# A minibinder interface with ETC complex subunit I

## The starting interface

The starting design was a helical minibinder of 92 residues, modelled against ETC complex subunit I from Alphaproteobacteria (the target sequence may represent one domain of the protein). All structures and binding effects described here were computed, and experiments might show something different.

Target sequence: MKMPNFDEKLRSPETAYETPLQVVHDNALSTDEKRRVLDAWRRDAEGLAEAANEGMAGGEPSRLREVALAQGLLDPPPAV

Starting binder sequence: SDEEKIAEKATDKVQEEIPSMSRRDIEELVGHLMTILMNSETVEELKVRLRWWFKENNVLELFNLNKEDEEIFVRIMSEAHEAYRKVLAENQ

In silico complex, binder last:
Amino acid sequence: MKMPNFDEKLRSPETAYETPLQVVHDNALSTDEKRRVLDAWRRDAEGLAEAANEGMAGGEPSRLREVALAQGLLDPPPAV
Amino acid sequence: SDEEKIAEKATDKVQEEIPSMSRRDIEELVGHLMTILMNSETVEELKVRLRWWFKENNVLELFNLNKEDEEIFVRIMSEAHEAYRKVLAENQ
Repeated sequence: MKMPNFDEKLRSPETAYETPLQVVHDNALSTDEKRRVLDAWRRDAEGLAEAANEGMAGGEPSRLREVALAQGLLDPPPAV
Repeated sequence: SDEEKIAEKATDKVQEEIPSMSRRDIEELVGHLMTILMNSETVEELKVRLRWWFKENNVLELFNLNKEDEEIFVRIMSEAHEAYRKVLAENQ
């Protein structure tokens, strides 16, 4: 049975989750832990975009848009 | 689930009003907006949070949308919020 712990999620977010949005909904993580996982995922996504740029012209960054949108869900807006 | 049905209906409505947008992009965006919707107690809170989130995350640029498109999402998600609040009330 596969039950990745926080260290495994942090080390390899793409292996632990299907989508970055799933990190936001992971009730086993605190908000700080969610931020750390998404930050790590962003670094991974940026690295994949850099490698793709070197080898294949015109590709979109892998999951970078999805990660950025998920990161934006963790911070509450200012009160109105 | 009721949340999935609400999201699917919102996705259908957005597709009707923004035919040029791919369904995959709509589903991705609506999926994130549903998280904001479920955490908003009132429609006014929802609207403030949606507009703030669009601005802070450069959503218009990321999805090649204009301001009119943003207001379409705000309206459709506001209708979806009312439906969600009814589901919560019925599940008391």

The binder met the target with helices 2, 3 and 4. On helix 2, D25 and E28 formed salt bridges with target R65, while H32, T35 and I36 gathered around target L73. Helix 3 laid W53 against target L69 and L73, and its V48, R49 and W52 followed the target's proline-rich C-terminal tail. From helix 4, L62 and F63 rested against target R65, with F63 also reaching target L69.

Each design was made from, and compared with, the best design at that point, called the parent. All mutations were in the binder.

## Around target R65, L69 and L73

E28G/I36V/F63E altered the glutamate paired with target R65, the isoleucine touching target L73 and the phenylalanine lying over target R65 and L69. The combination was computed to be strongly unfavorable, and no reliable binding pose emerged. Loss of the salt bridge, a flexible glycine within a helix and a new charge beside a target leucine could each have contributed.

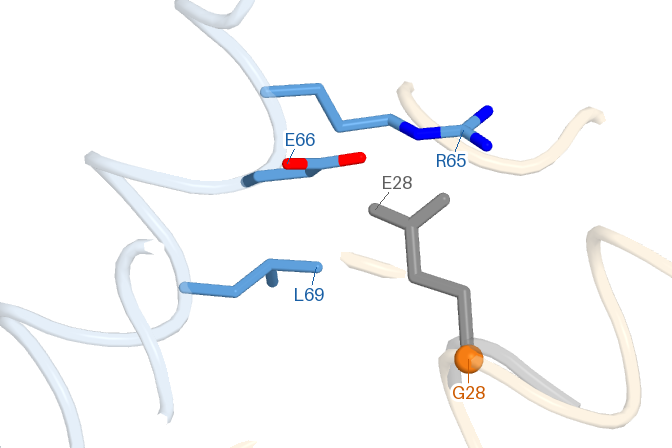
E28G laid onto the parent's pose near target R65, E66 and L69, with the old side chain in gray, the new one in orange and target residues in blue. Each close-up shows one of several predicted models, with close polar atoms joined by dashes; the discussion ignores those that don't recur across predictions.

In D25P/I36A/L62F, the replaced residues had supplied a salt bridge to target R65, contact with target L73 and contact with target R65, respectively. Predicted affinity fell sharply. The binder could not be placed with confidence. Proline tends to disrupt helices and the other mutations changed side-chain volume considerably, but their effects could not be separated.

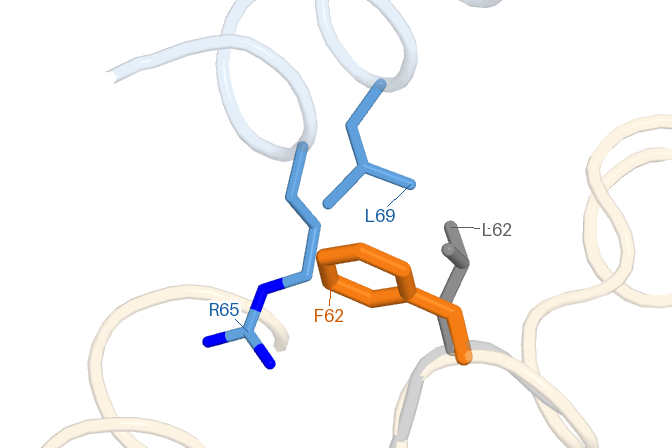
L62F superimposed on the parent's pose, with target R65 and L69.

E28N/R49M/F63Y changed binder E28 and F63, both neighbors of target R65, together with binder R49, which lay against target P77. The result was a large predicted loss, with no dependable model of the complex. Asparagine cannot form a salt bridge, and tyrosine adds a hydroxyl that may have lacked room or a partner, although R49M could also have been responsible.

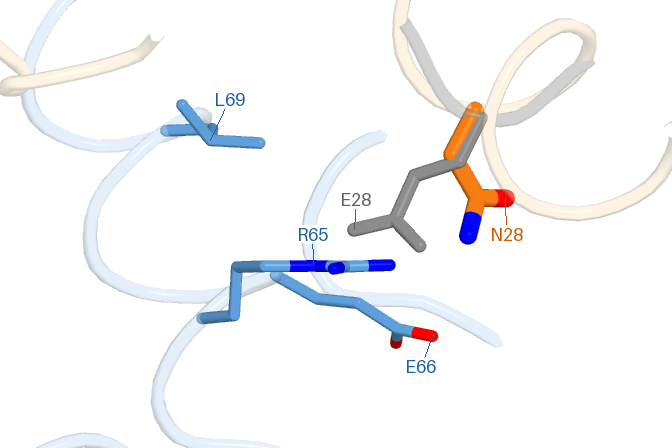
E28N overlaid on the parent's pose beside target R65, E66 and L69.

E56K reversed the charge of a helix 3 residue that had no persistent contact with the target. It was predicted to destabilize the complex, and the pose became uncertain. Direct contacts did not explain this result.

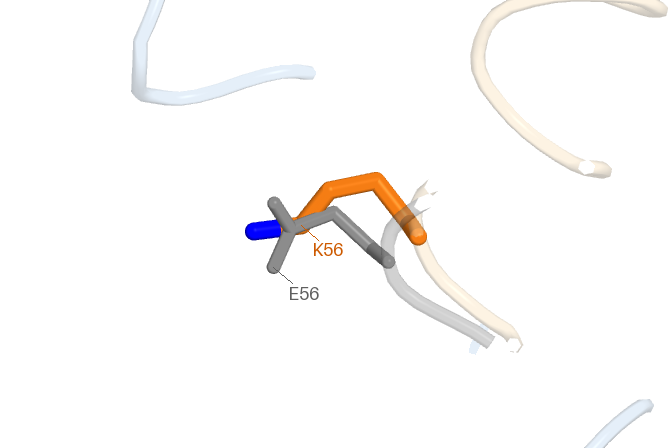
E56K, with no target residue near enough to be drawn.

E28H/V59I/L62F replaced two partners of target R65, binder E28 and L62, and a helix 4 valine that only grazed target L69. Predicted affinity dropped steeply, leaving no trustworthy pose. Removing the acid while crowding helix 4 with larger side chains was a plausible cause, but no single mutation could be blamed.

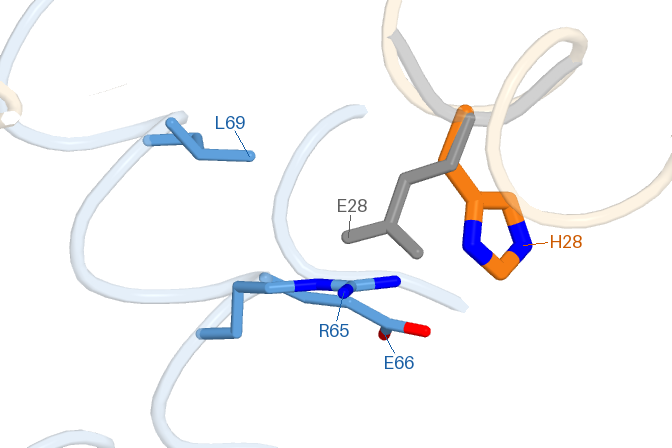
E28H placed on the parent's pose, with target R65, E66 and L69.

W53V exchanged the tryptophan spanning target L69 and L73 for a small, branched residue. This mutation was computed to be highly unfavorable. The new contacts could not be established, but valine was probably too short to cover the two leucines as the broad aromatic ring had done.

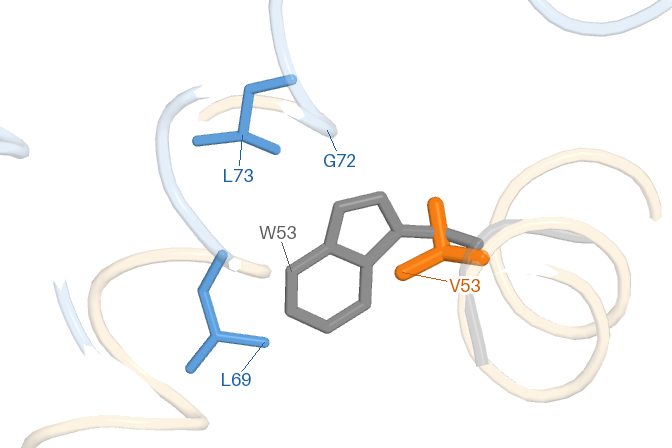
W53V laid onto the parent's pose opposite target L69, G72 and L73.

F63I put an aliphatic side chain in place of the ring that touched target R65 and L69. A large predicted loss followed, and the binding arrangement was unresolved. Since isoleucine is also hydrophobic, the position seemed to depend on shape: a flat ring can lie along an arginine and still reach a neighboring leucine.

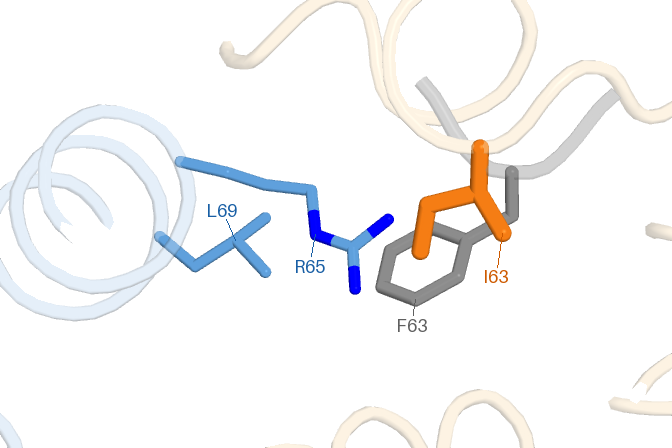
F63I with target R65 and L69.

L62V shortened the adjacent binder leucine, which rested against target R65. It was predicted to destabilize the complex severely, and no convincing pose was found. Valine branches closer to the backbone and is less suited to helices, so reduced reach or a less stable helix 4 may have been involved. The starting design remained the parent.

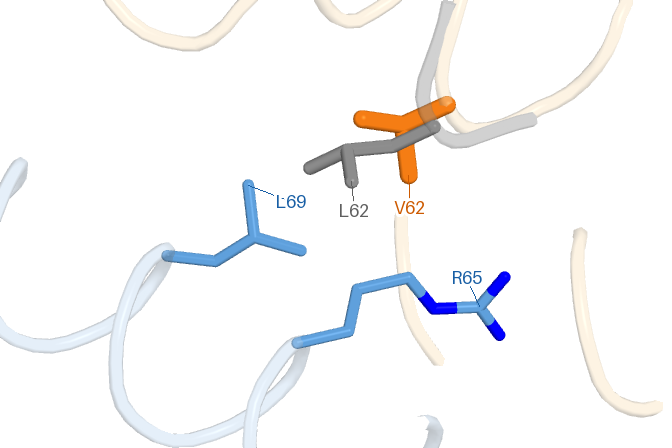
L62V alongside target R65 and L69.

## The target's tail and the H25 edge

V48M introduced a longer, more flexible side chain where binder helix 3 met target V80. Predicted affinity was essentially unchanged, and the mutation was not retained. The methionine made only glancing contact with target P78 and V80, suggesting that its extra length found no pocket to fill along the tail.

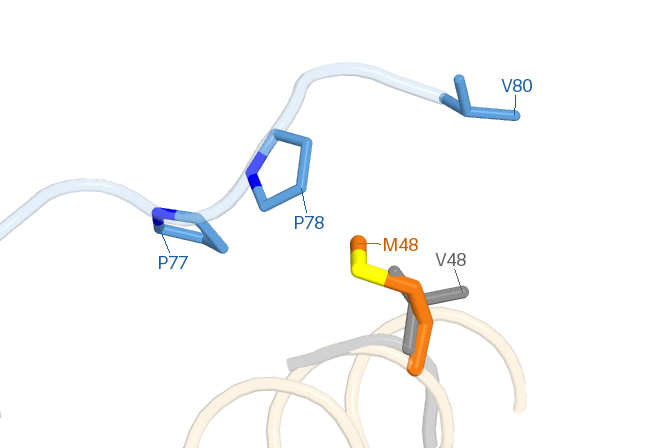
V48M next to target P77, P78 and V80.

T35V replaced the hydroxyl of a helix 2 threonine with a methyl group. The threonine had hydrogen-bonded to target H25 and touched target L73. This design gave a large predicted gain and became the parent. Binder V35 kept the contact with target L73 and gave up the hydrogen bond. A nonpolar group of similar size probably suited the leucine surface better, since an interfacial hydrogen bond does not always repay the cost of removing water from its partners.

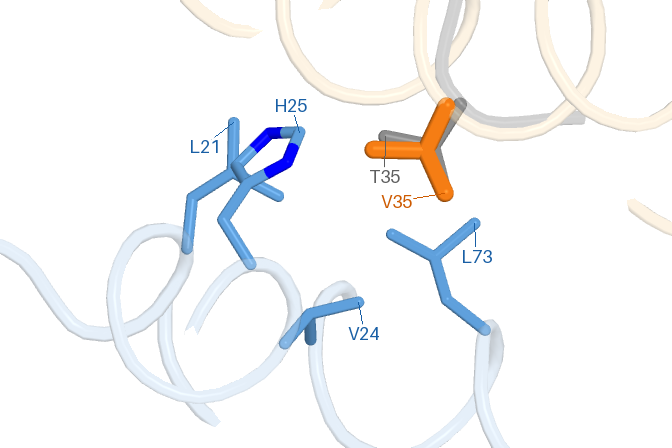
T35V among target L21, V24, H25 and L73.

On the T35V background, E45Q neutralized a helix 3 glutamate that made no sustained target contact. The change was computed to be favorable and was carried forward. Binder Q45 lightly brushed target V80. A neutral amide may have been easier to accommodate than an acid near this nonpolar residue at the end of the target chain, although so light a contact offered only a partial explanation.

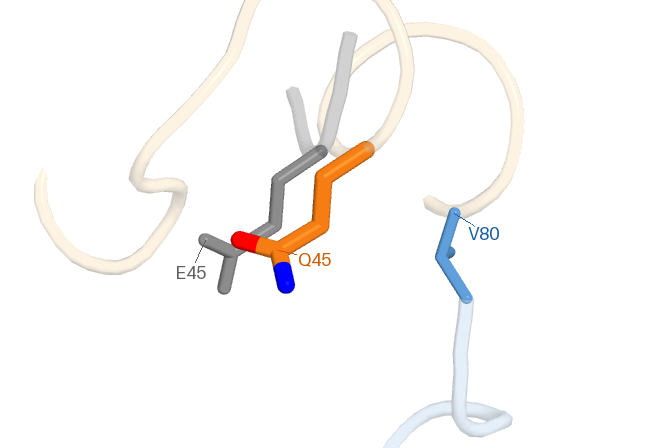
E45Q and target V80.

## Binder helix 4 against target R65

F63H, made in the T35V/E45Q parent, placed a smaller, polar ring at the position contacting target R65 and L69. Predicted affinity fell by a wide margin, and the complex could not be modelled reliably. Taken with F63I, this suggested that neither aromaticity nor hydrophobicity sufficed alone, and that the site favored the combination provided by phenylalanine.

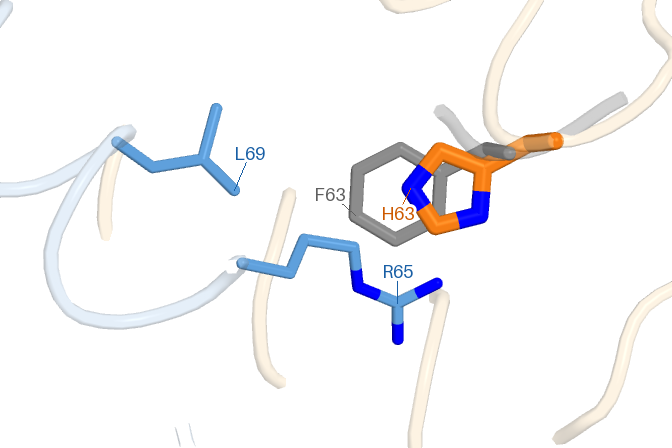
F63H superimposed on the parent's pose near target R65 and L69.

L62Y replaced a leucine that, in this parent, both lay against target R65 and hydrogen-bonded to it through the binder backbone. The mutation was computed to be very unfavorable. No clear pose was obtained, but the bulky ring may have prevented helix 4 from approaching the arginine closely. That reading was also consistent with the earlier designs containing L62F.

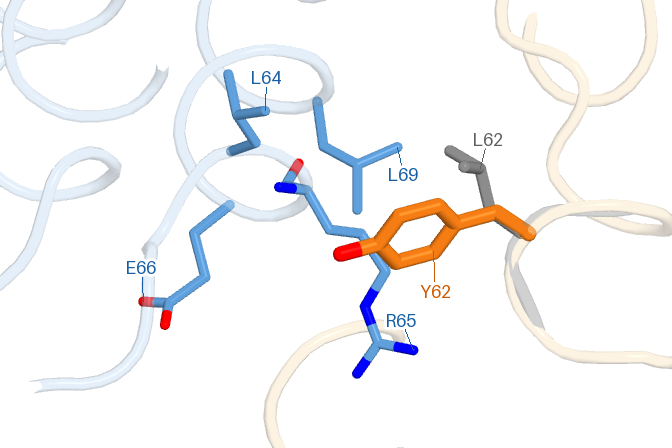
L62Y overlaid on the parent's pose, with target L64, R65, E66 and L69.

L62V was then made in the T35V/E45Q background, shortening the same leucine beside target R65. It produced a predicted loss, though a smaller one than in the starting design. Here a pose was retained, in which the valine still touched target R65 but the backbone hydrogen bond was absent. With both smaller and larger replacements disfavored, leucine appeared to set a suitable spacing between helix 4 and the target.

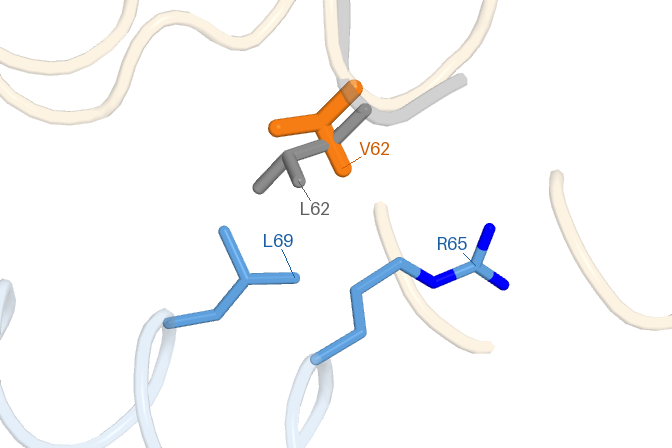
L62V shown with target R65 and L69.

## The acidic residues of binder helix 2

E27K reversed a charge on helix 2 at a position with no lasting target contact. The computed effect was about neutral, so the parent was kept. The lysine likewise stayed clear of the target, which probably explained the tolerance. Binder R24 came close to the similarly charged target R65, without an evident net penalty.

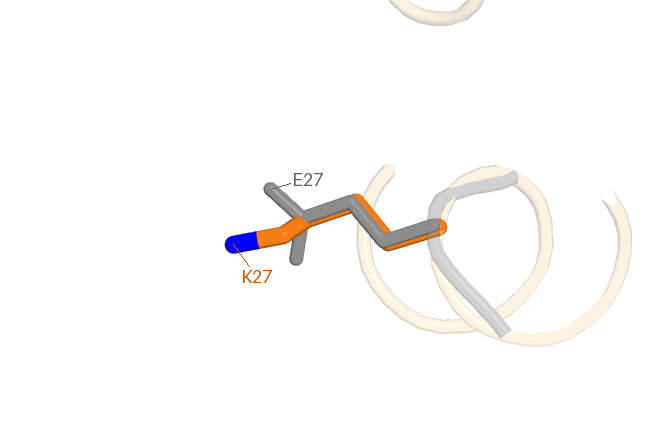
E27K, with no target residue close enough to appear.

D25L substituted a hydrophobic residue for the aspartate that formed a salt bridge with target R65. It was predicted to destabilize the complex. The leucine only skimmed the arginine, and the backbone hydrogen bond from binder L62 to that residue also disappeared. The aspartate may therefore have helped to orient target R65 for helix 4, in addition to balancing its charge.

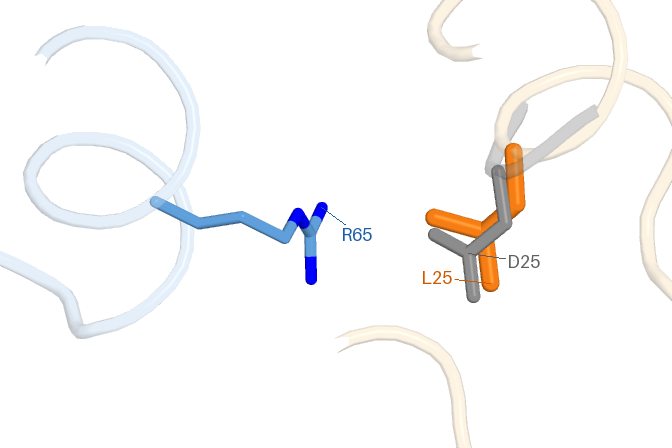
D25L beside target R65.

E28A truncated a glutamate that was salt-bridged to target R65 but also lay against the like-charged target E66. The predicted loss was large. Alanine retained only marginal contact with target E66 and no bridge to the arginine. The attraction and packing supplied by the glutamate apparently outweighed any repulsion, in keeping with the earlier combinations that had removed it.

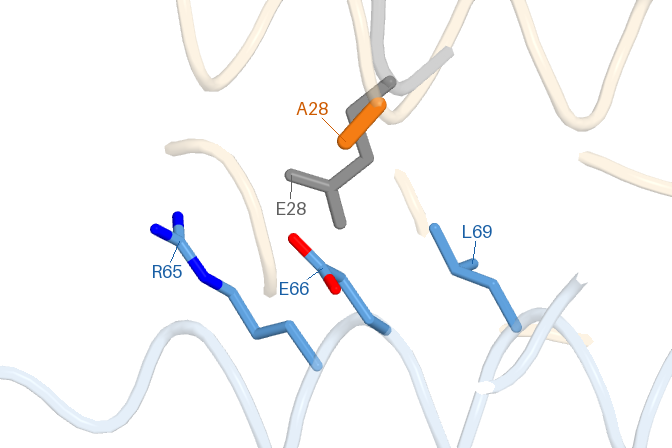
E28A with target R65, E66 and L69.

## The target L69/L73 patch and its flanks

E3V/H32V/W53F changed one residue in each of the first three binder helices. E3 had no regular target contact, H32 touched target L21, L69 and L73, and W53 covered target L69 and L73 while, in this parent, hydrogen-bonding to the backbone of target G72. Predicted affinity rose, and all three mutations passed into the new parent.

Binder V32 contacted target L69 and L73 but no longer L21, and binder F53 lay against target L69, G72 and L73 without the hydrogen bond. Elsewhere, binder W52 gained contact with target D75, and binder L62 with target L69. Smaller nonpolar side chains may have let the surfaces settle closer together, with phenylalanine preserving the ring that W53V had removed. No mutation was tested alone, so none could be credited individually.

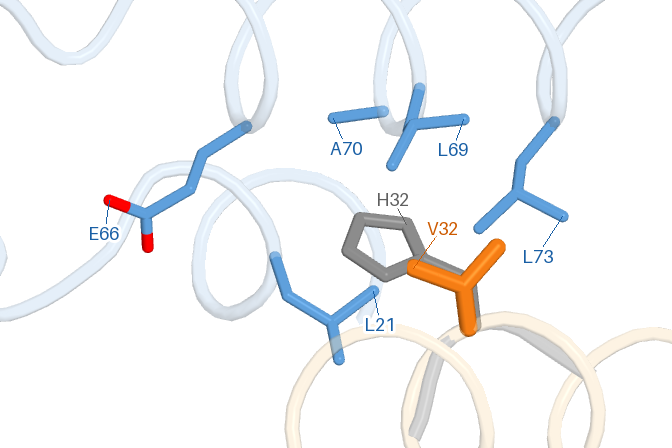
H32V among target L21, E66, L69, A70 and L73.

D25E/E28L/F53R altered both acids paired with target R65 and the phenylalanine covering target L69, G72 and L73. The design was predicted to destabilize the complex greatly and was not adopted. Its pose was too uncertain for contacts to be assigned. Losing the binder E28 carboxylate and bringing a charge onto the leucine patch were both plausible causes, while the effect of the longer acid at position 25 remained unknown.

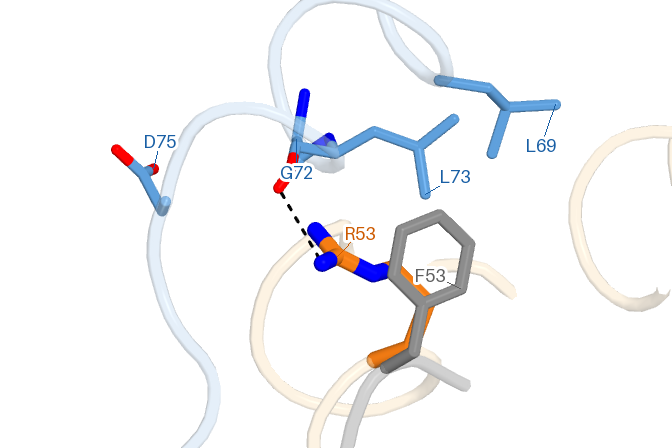
F53R laid onto the parent's pose near target L69, G72, L73 and D75.

## The interface as a whole

The best design overall carried E3V/H32V/T35V/E45Q/W53F. It showed a large predicted gain over the starting design, and its interface was modelled with confidence.

Final binder sequence: SDVEKIAEKATDKVQEEIPSMSRRDIEELVGVLMVILMNSETVEQLKVRLRWFFKENNVLELFNLNKEDEEIFVRIMSEAHEAYRKVLAENQ

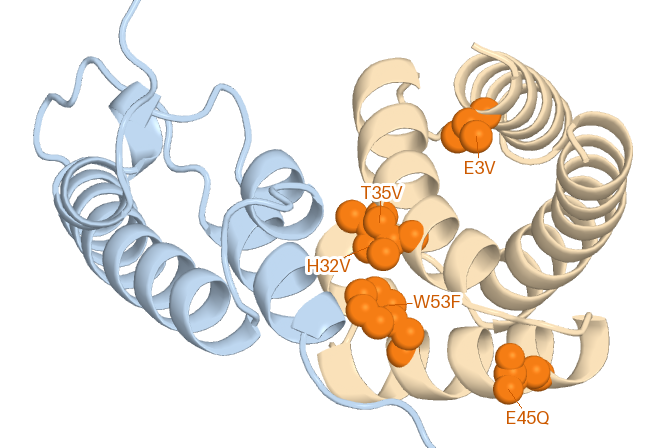
The whole final complex, with the target in pale blue, the binder in pale orange and the side chains that differ from the start as orange spheres.

The predictions favored a binder that covered target L69 and L73 with closely fitting nonpolar side chains. Binder V32, V35, I36 and F53 formed this surface, and the clearest evidence for a gain was for valine over threonine at position 35. Position 53 accommodated tryptophan or phenylalanine but not valine, whereas V32 and F53 were supported only as part of a combination. Along the target's tail, binder V48, R49 and W52 provided contact, methionine at position 48 added nothing, and glutamine was preferred to glutamate at position 45.

Around target R65, the predictions favored both charge pairing and a precise shape: acids at binder positions 25 and especially 28, leucine at 62 and phenylalanine at 63. They argued against removing either acid, shortening or enlarging L62, giving position 63 an aliphatic or polar side chain, or reversing the charge of binder E56, even though it made no steady contact with the target.